Nanobody variants against the addiction module toxin RelE

The target was the addiction module toxin RelE from Candidatus Kaiserbacteria: MYSIVSSHRFSRSLKKIQTSGTFSTSAASNFELIVICLKRGQAVLTTRRDHALASDMSAYRECHIKGDLLLVYRRFDSELIIELVDIGTHAQIFG

The starting nanobody, numbered sequentially along its chain, was: EVQLVESGGGVVQPGGSLRLSCVASRIIPIPGSIAWYRQTPGNQRDWLATISIEGNRYYADSVKGRFTVSRDNAKNTVYLQMNSLRPEDTALYYCRDRVFDYWGQGTLVTVSS

Predicted starting complex, target first:
Amino acid sequence: MYSIVSSHRFSRSLKKIQTSGTFSTSAASNFELIVICLKRGQAVLTTRRDHALASDMSAYRECHIKGDLLLVYRRFDSELIIELVDIGTHAQIFG
Amino acid sequence: EVQLVESGGGVVQPGGSLRLSCVASRIIPIPGSIAWYRQTPGNQRDWLATISIEGNRYYADSVKGRFTVSRDNAKNTVYLQMNSLRPEDTALYYCRDRVFDYWGQGTLVTVSS
């Protein structure tokens, strides 16, 4: 239902964690499940602790892939688009 | 931009075998599941098989027992082994990334005498 688009920032961050070896098979599996839920317009599972970002970033949402590995995204309901904005640890994304 | 490339198609006799390859080359190692589809002219793409990042394998009933999907994550490659090929398996074969919905350009398989 929703189309996925990736920001340049997301693509660079994903490449970094893949090449550093910090993107495990289970993290990749979890990431896929999250993206599939987003495409379907389904609620992200509560175990992913999905929520809007605070304050000045409230248009963005974050959810947990595994441990401290996070996905930041936006949803455009009119266009049926999910934008993948960034991926990484809290320090890597917000630091 | 194309993130996946299929190869290994060709002409084979009925009862023969082919192995197709799907290589993901640009942004990341394959980030999740890869699915194989095939398409004949004038028809929608038909799902054939899926392999997860963990190696779980799923098949359409039409190919179960004849086709085997596998992956080599070190080579960032997914394979489709096709055995006992029939003329009705003639089609353009595609791999698809389930996360980003990238498609390859397709590789042609022709099964004929």

All structures and binding effects described here were predicted by computer, and none was measured.

The first variant changed the binder by I28->V/G32->Y/D101->Q. In CDR1, I28 had no steady contact and G32 grazed target E32, while D101 in CDR3 formed a salt bridge with target K39. Given these replacements, the model expected greatly diminished binding. It could not place the variant reliably. Glutamine cannot form the salt bridge and tyrosine needs far more room than glycine, so either may have contributed.

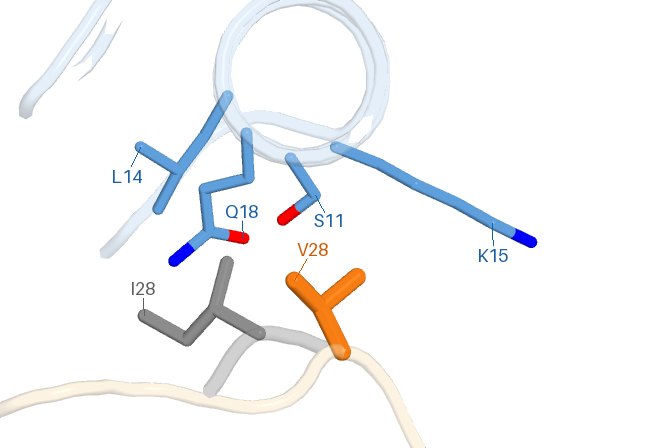
Binder I28->V is shown near target S11, L14, K15 and Q18, with the old side chain gray, the new one orange and target residues blue. Throughout, dashed lines are the polar contacts of just the one model drawn; the description keeps to bonds found in a majority of the models.

The next variant was I28->R/G32->A/I53->Y. Alongside the same two CDR1 positions, it changed I53 in CDR2, which rested against target T25, A28 and S29. It was predicted to show much weaker binding than the starting design. No dependable pose emerged. A ring at 53 may have crowded the target helix, or position 32 may need glycine's flexibility.

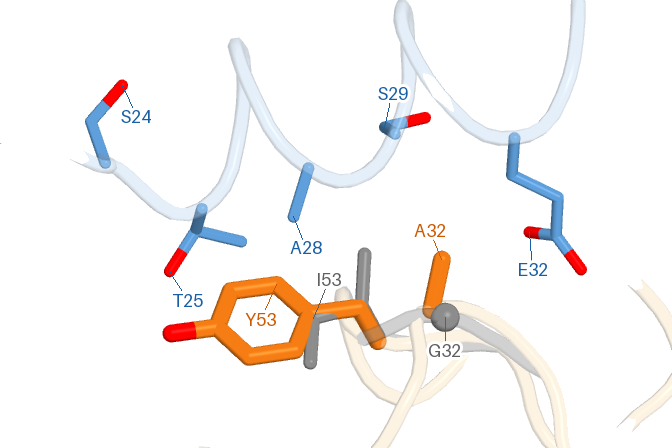
Binder I53->Y/G32->A is overlaid on the earlier pose, near target T25, A28, S29 and E32.

I28->Y/V99->I/F100->Y included two CDR3 residues: V99 lay against target F31, E32 and V35, and F100 against target F10, L14 and F31. With these replacements, the binder was predicted to grip about as well as before, and they were not kept. I99 preserved valine's contacts, including a backbone hydrogen bond to target K39. Y100 instead met target I4 and hydrogen-bonded to S6, while Y28 brushed target S11. Close chemical relatives thus seemed tolerable at 99 and 100.

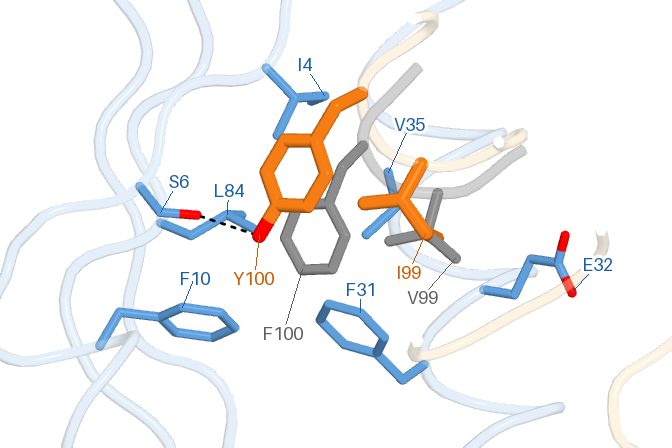
Binder V99->I/F100->Y is shown with target I4, S6, F10, F31, E32 and V35.

G32->S/V99->N altered the glycine beside target E32 and the valine against target F31 and V35. The modelled complex appeared far less stable than that of the starting design. Its arrangement was uncertain. Polar asparagine would be a poor match for that hydrophobic surface, although the loss of glycine could also have been responsible.

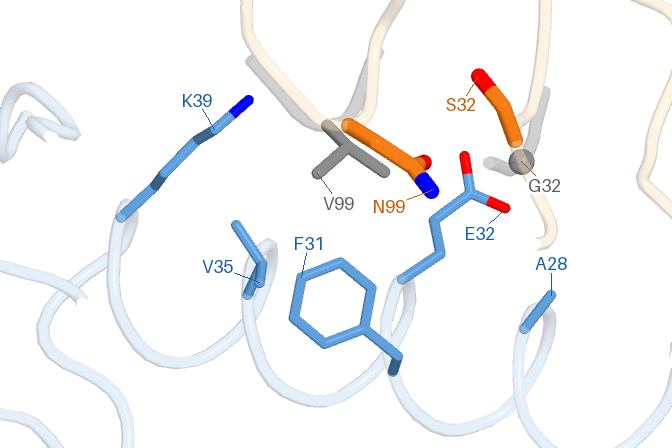
Binder V99->N/G32->S is overlaid on the earlier pose, near target F31, E32, V35 and K39.

G32->R/R98->F/F100->L changed that glycine, the ring at 100 and R98 in CDR3. R98 leaned on target I36, made a backbone hydrogen bond to K39 and sat close to the like-charged R40. Bearing these replacements, the binder was predicted to bind much less strongly. No reliable contacts could be read. Every variant lacking G32 had fared badly, but always with other changes, so a need for glycine remained a suspicion.

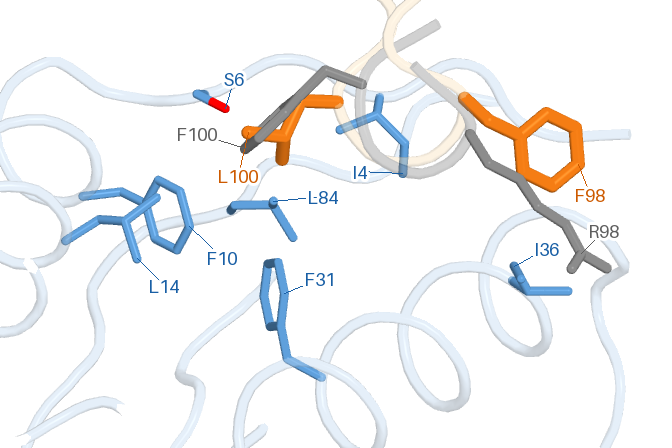
Binder F100->L/R98->F is shown with target F10, L14, F31 and I36.

P29->R/E54->K/R98->N touched all three loops. P29 rested on target Q18, E54 hydrogen-bonded to target S29, and R98 lay near target R40. The variant was expected to gain affinity and became the best design so far. R29 formed a backbone hydrogen bond with target Q18, while K54 only skimmed target T25 and S29. N98 kept the bond to target K39 but gave up the I36 contact. Relief of repulsion from R40 plausibly helped, as may the bond to Q18, but neither was tested alone.

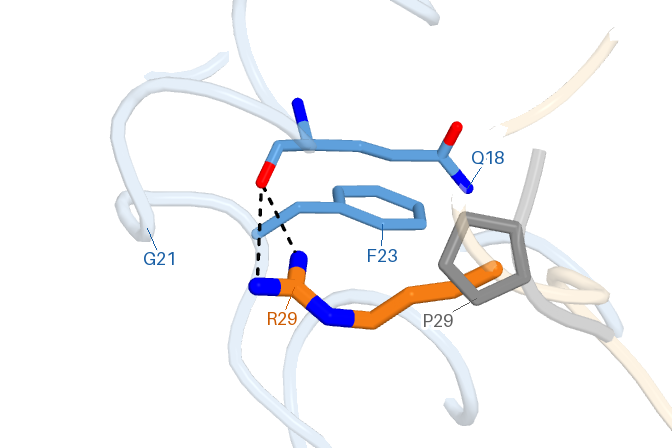
Binder P29->R is shown with target Q18, G21 and F23.

On that new background came I27->T/R29->P/F100->L. I27 lightly touched target Q18, R29 bonded to it, and F100 nestled among target F10, L14, F31 and L84. Given these replacements, the model expected sharply diminished binding. It found no convincing pose. Proline at 29 had been workable in the starting design, which pointed more toward the other changes; leucine may fill the aromatic-lined patch less well than a ring.

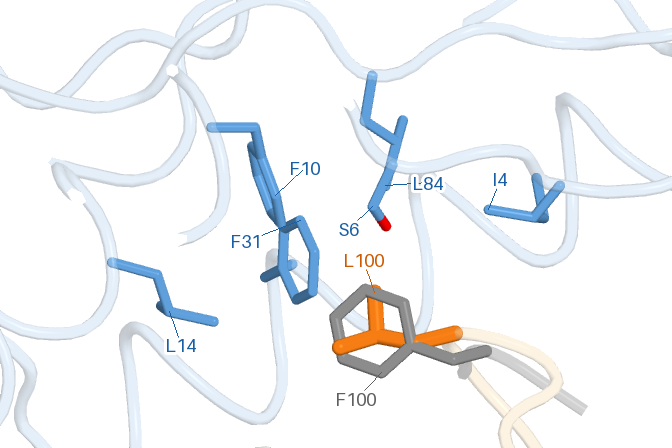
Binder F100->L is shown with target F10, L14, F31 and L84.

I27->S/N98->W/V99->W replaced the light contact with target Q18 and both residues whose backbone bonds reached target K39. This variant was predicted to show far weaker binding than the best design so far. Its position on the target was unresolved. Adjacent tryptophans may have been too bulky to let CDR3 approach K39.

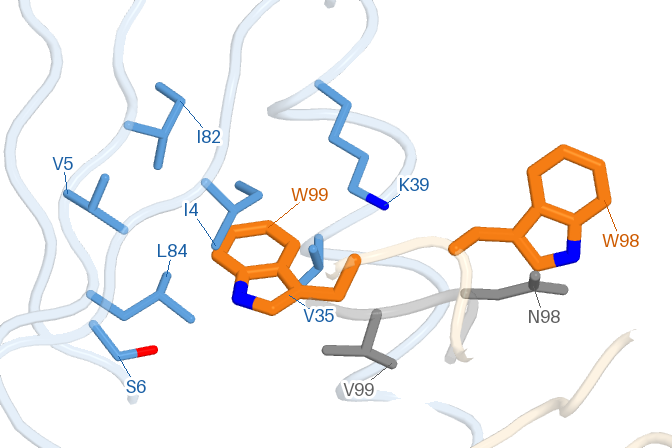
Binder V99->W/N98->W is overlaid on the earlier pose, near target I4, V35, K39 and L84.

In I53->V/R57->T/N98->T, the original I53 lay against target S29, R57 in CDR2 had no steady contact, and N98 bonded to target K39. With these replacements, the binder was predicted to grip much worse. No trustworthy pose showed why. Threonine branches close to the backbone and might have disturbed CDR3, but the CDR2 changes were also candidates.

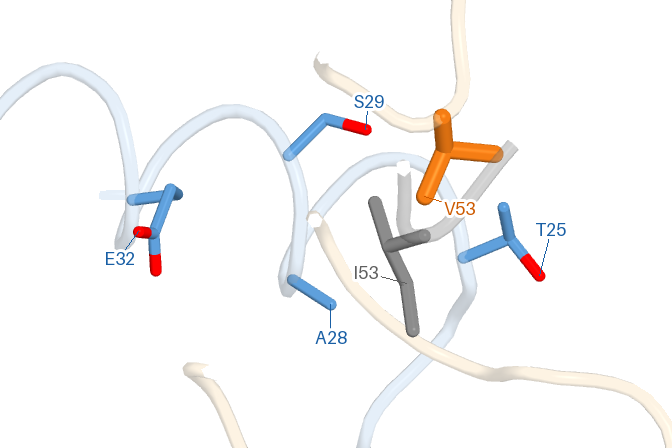
Binder I53->V is shown with target T25, A28, S29 and E32.

S33->D/Y102->D changed S33 in CDR1, which held target E32 through backbone and side-chain hydrogen bonds, and Y102 in CDR3, which had no lasting contact. The modelled complex appeared much less stable than the best design so far. It lacked a well-defined arrangement. Aspartate would probably lose serine's hydrogen-bond donation and repel the glutamate, though Y102->D may have mattered too.

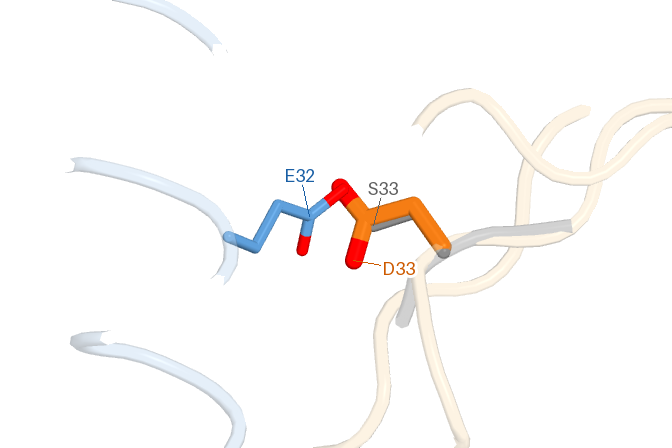
Binder S33->D is overlaid on the earlier pose, beside target E32.

I27->A/V99->F shortened the residue grazing target Q18 and enlarged the one against target F31, E32 and V35. Bearing this pair, the binder was predicted to bind far less strongly. The model could not settle on a pose. Phenylalanine may be too large for a site that accepted valine and isoleucine. However, every variant lacking I27 had also fared badly.

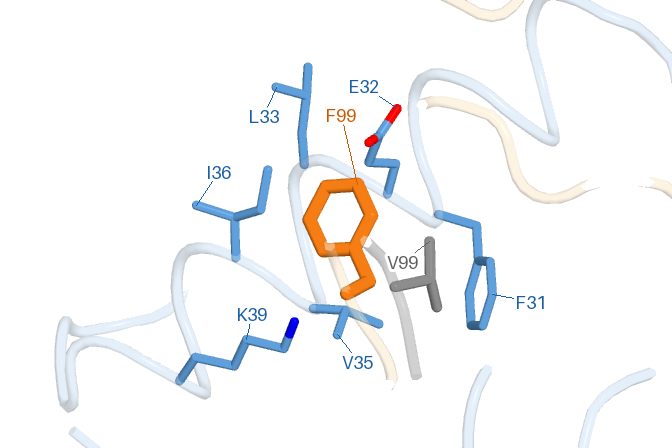
Binder V99->F is overlaid on the earlier pose, near target F31, E32, V35 and K39.

I53->V/R57->T repeated the CDR2 changes, at the target S29 contact and the noncontacting arginine, while retaining N98. The variant was expected to gain affinity and became the best design so far. V53 lay against both target A28 and S29, T57 stayed clear of the target, and binder D101 added close contact with target K39. The smaller valine may have let the binder seat better.

The comparison also isolated N98->T as the damaging replacement in the earlier triple. Avoiding positive charge at 98 was therefore not enough; asparagine's shape or backbone preferences probably mattered as well.

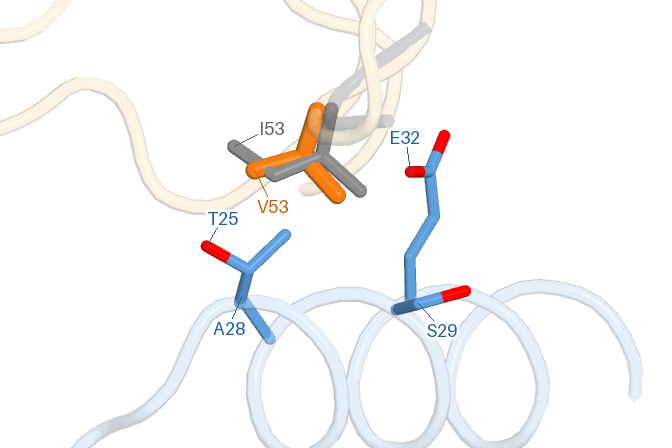
Binder I53->V is shown against target T25, A28, S29 and E32.

I28->F/D101->N changed I28, now resting on target T19, and D101, which both pressed against target K39 and paired with its charge. Given these replacements, the model expected greatly diminished binding. No pose was dependable. As with glutamine earlier, a neutral amide at 101 would forfeit the salt bridge. That seemed the likelier cause, since a ring at 28 had appeared in a tolerated variant.

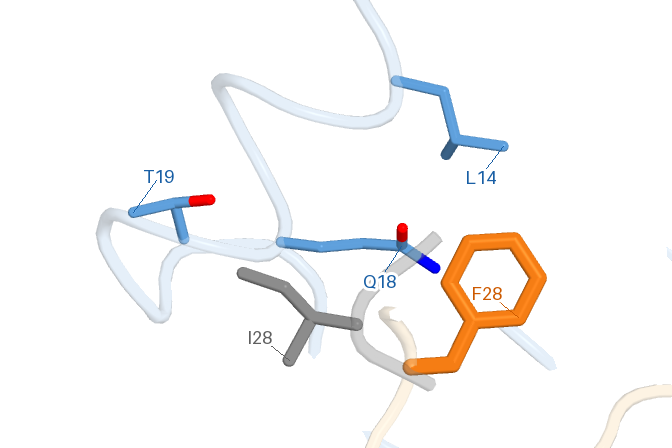
Binder I28->F is shown with target L14, Q18 and T19.

In I30->L/K54->S/Y58->K, only K54 had been in steady contact, lying along target T25 and S26. This variant was predicted to show stronger binding, and it became the best design so far. S54 just brushed target T25, L30 and K58 made no steady contacts, and binder P31 came to rest on target F23. Binder V53 lost target S29, and binder R29 lost one hydrogen bond to target Q18 while keeping another. These mixed changes did not clearly explain the gain, though CDR1 may have settled more favorably.

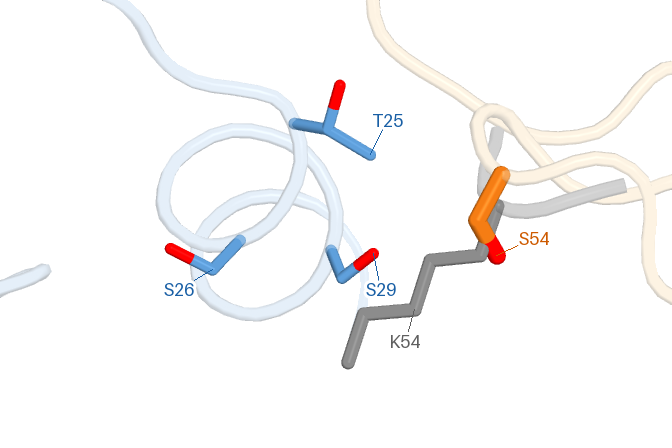
Binder K54->S is shown with target T25, S26 and S29.

S33->N/V53->Y/V99->R enlarged the residues that bonded to target E32, touched A28, and lay against F31 and V35, respectively. With these replacements, the binder was predicted to grip far worse. It could not be positioned with confidence. Each change could have caused crowding, and arginine would also bring charge to a largely hydrophobic site near target K39.

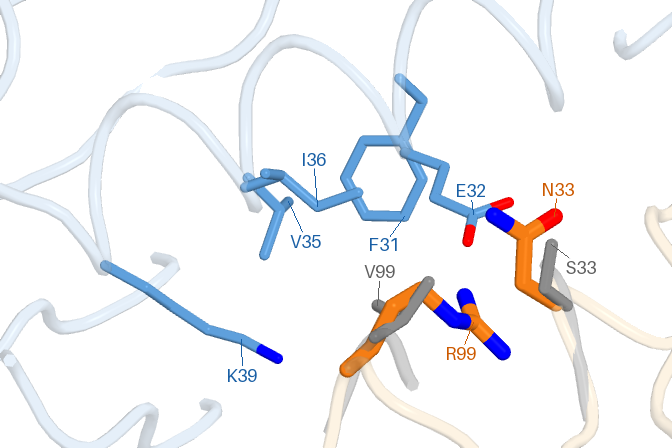
Binder V99->R/S33->N is overlaid on the earlier pose, near target F31, E32, V35 and K39.

R29->L/S54->R/R96->N replaced the partner of target Q18, the serine skimming target T25, and a CDR3 arginine near the like-charged target K39. The modelled complex appeared far less stable than the best design so far. Yet L29 kept the backbone bond, R54 met target S26 and hydrogen-bonded to S29, and N96 removed the charge conflict. Binder V53, N98 and F100 also gained contacts, while D101 fitted less closely against target K39. The contacts did not account for so large a loss; R96 may have helped shape CDR3.

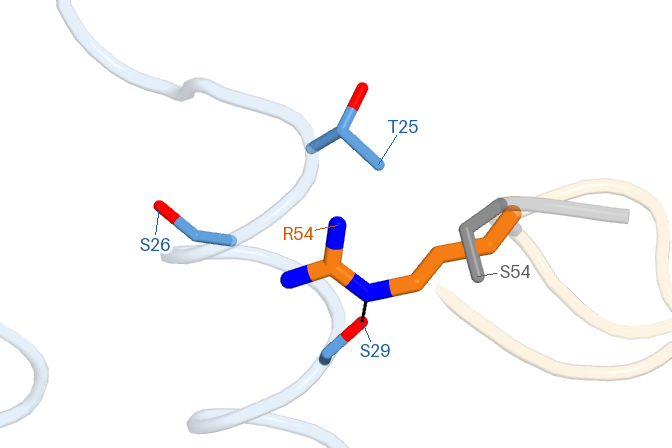
Binder S54->R is shown with target T25, S26 and S29.

I28->L/F100->M changed I28, by then against target K15, and F100, against target F10 and L84. Bearing this pair, the binder was predicted to bind much less strongly. No reliable pose was found. Together with the leucine and tyrosine variants at 100, this suggested that the site needed an aromatic ring, although I28->L was not tested separately.

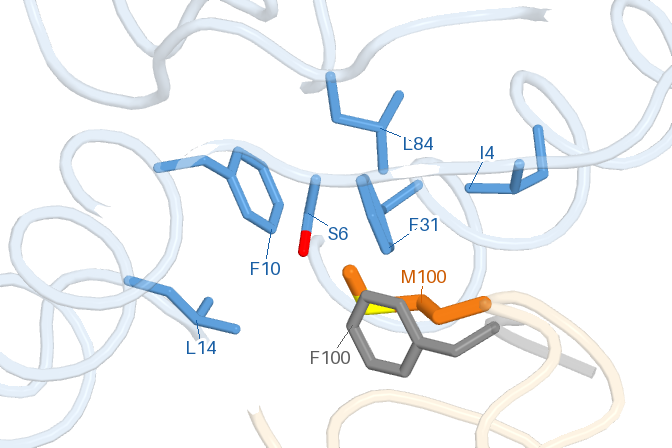
Binder F100->M is shown with target F10, L14, F31 and L84.

S33->Y/S54->Q replaced the serines that bonded to target E32 and lightly touched target T25. The variant was expected to lose a great deal of affinity. Its pose was again uncertain. Position 54 had accommodated long side chains before, so the likelier problem was at 33, where tyrosine probably could not reproduce serine's short-range hydrogen bonding.

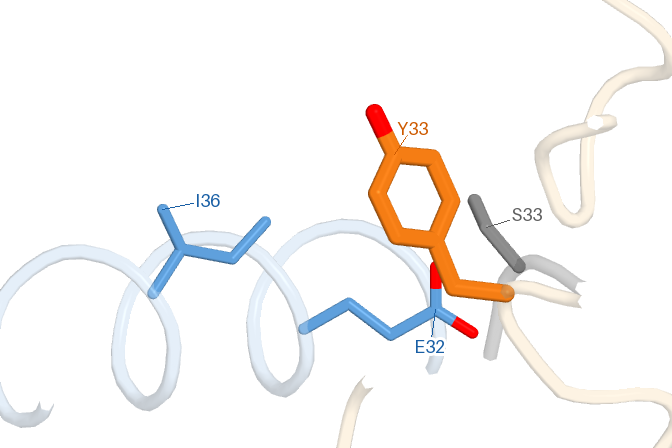
Binder S33->Y is overlaid on the earlier pose, near target E32 and I36.

The best design overall carried P29->R/I30->L/I53->V/E54->S/R57->T/Y58->K/R98->N. It was predicted to bind far better than the starting nanobody, with a confidently modelled interface.

Its sequence was: EVQLVESGGGVVQPGGSLRLSCVASRIIRLPGSIAWYRQTPGNQRDWLATISVSGNTKYADSVKGRFTVSRDNAKNTVYLQMNSLRPEDTALYYCRDNVFDYWGQGTLVTVSS

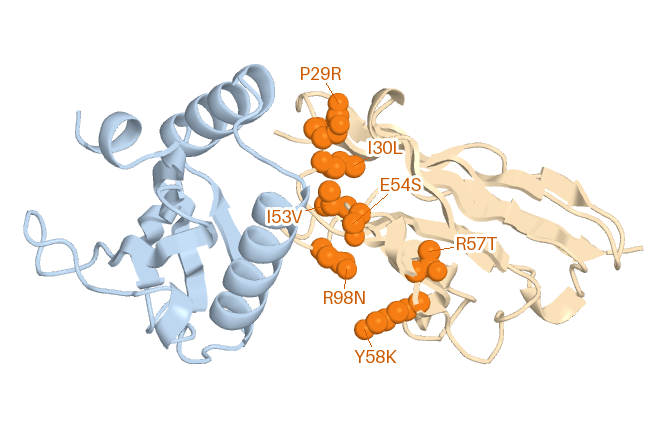
The whole final complex is shown with the target pale blue, the binder pale orange and side chains that differ from the start as orange spheres.

For this target, the predictions favored a CDR3 with a compact hydrophobic residue at 99, valine or isoleucine, against target F31 and V35. They favored an aromatic ring at 100, with phenylalanine meeting target F10 and L84. Target K39 was held by backbone bonds from binder 98 and 99 and a salt bridge from D101, and asparagine was the preferred residue at 98. In CDR1, the favored arrangement had the small hydroxyl of S33 bonding to target E32, P31 against target F23 and F31, I28 against target K15, and a backbone bond between R29 and target Q18. In CDR2, it had modest side chains, V53 and S54, facing target A28 and T25.

The predictions argued most directly against threonine at 98. They also disfavored variants with bulky or polar residues at 99, nonaromatic residues at 100, neutral residues at 101, tyrosine at 53, or replacements of binder I27, G32, S33 or R96. Those warnings came from combined replacements, so each remained an inference about the individual position.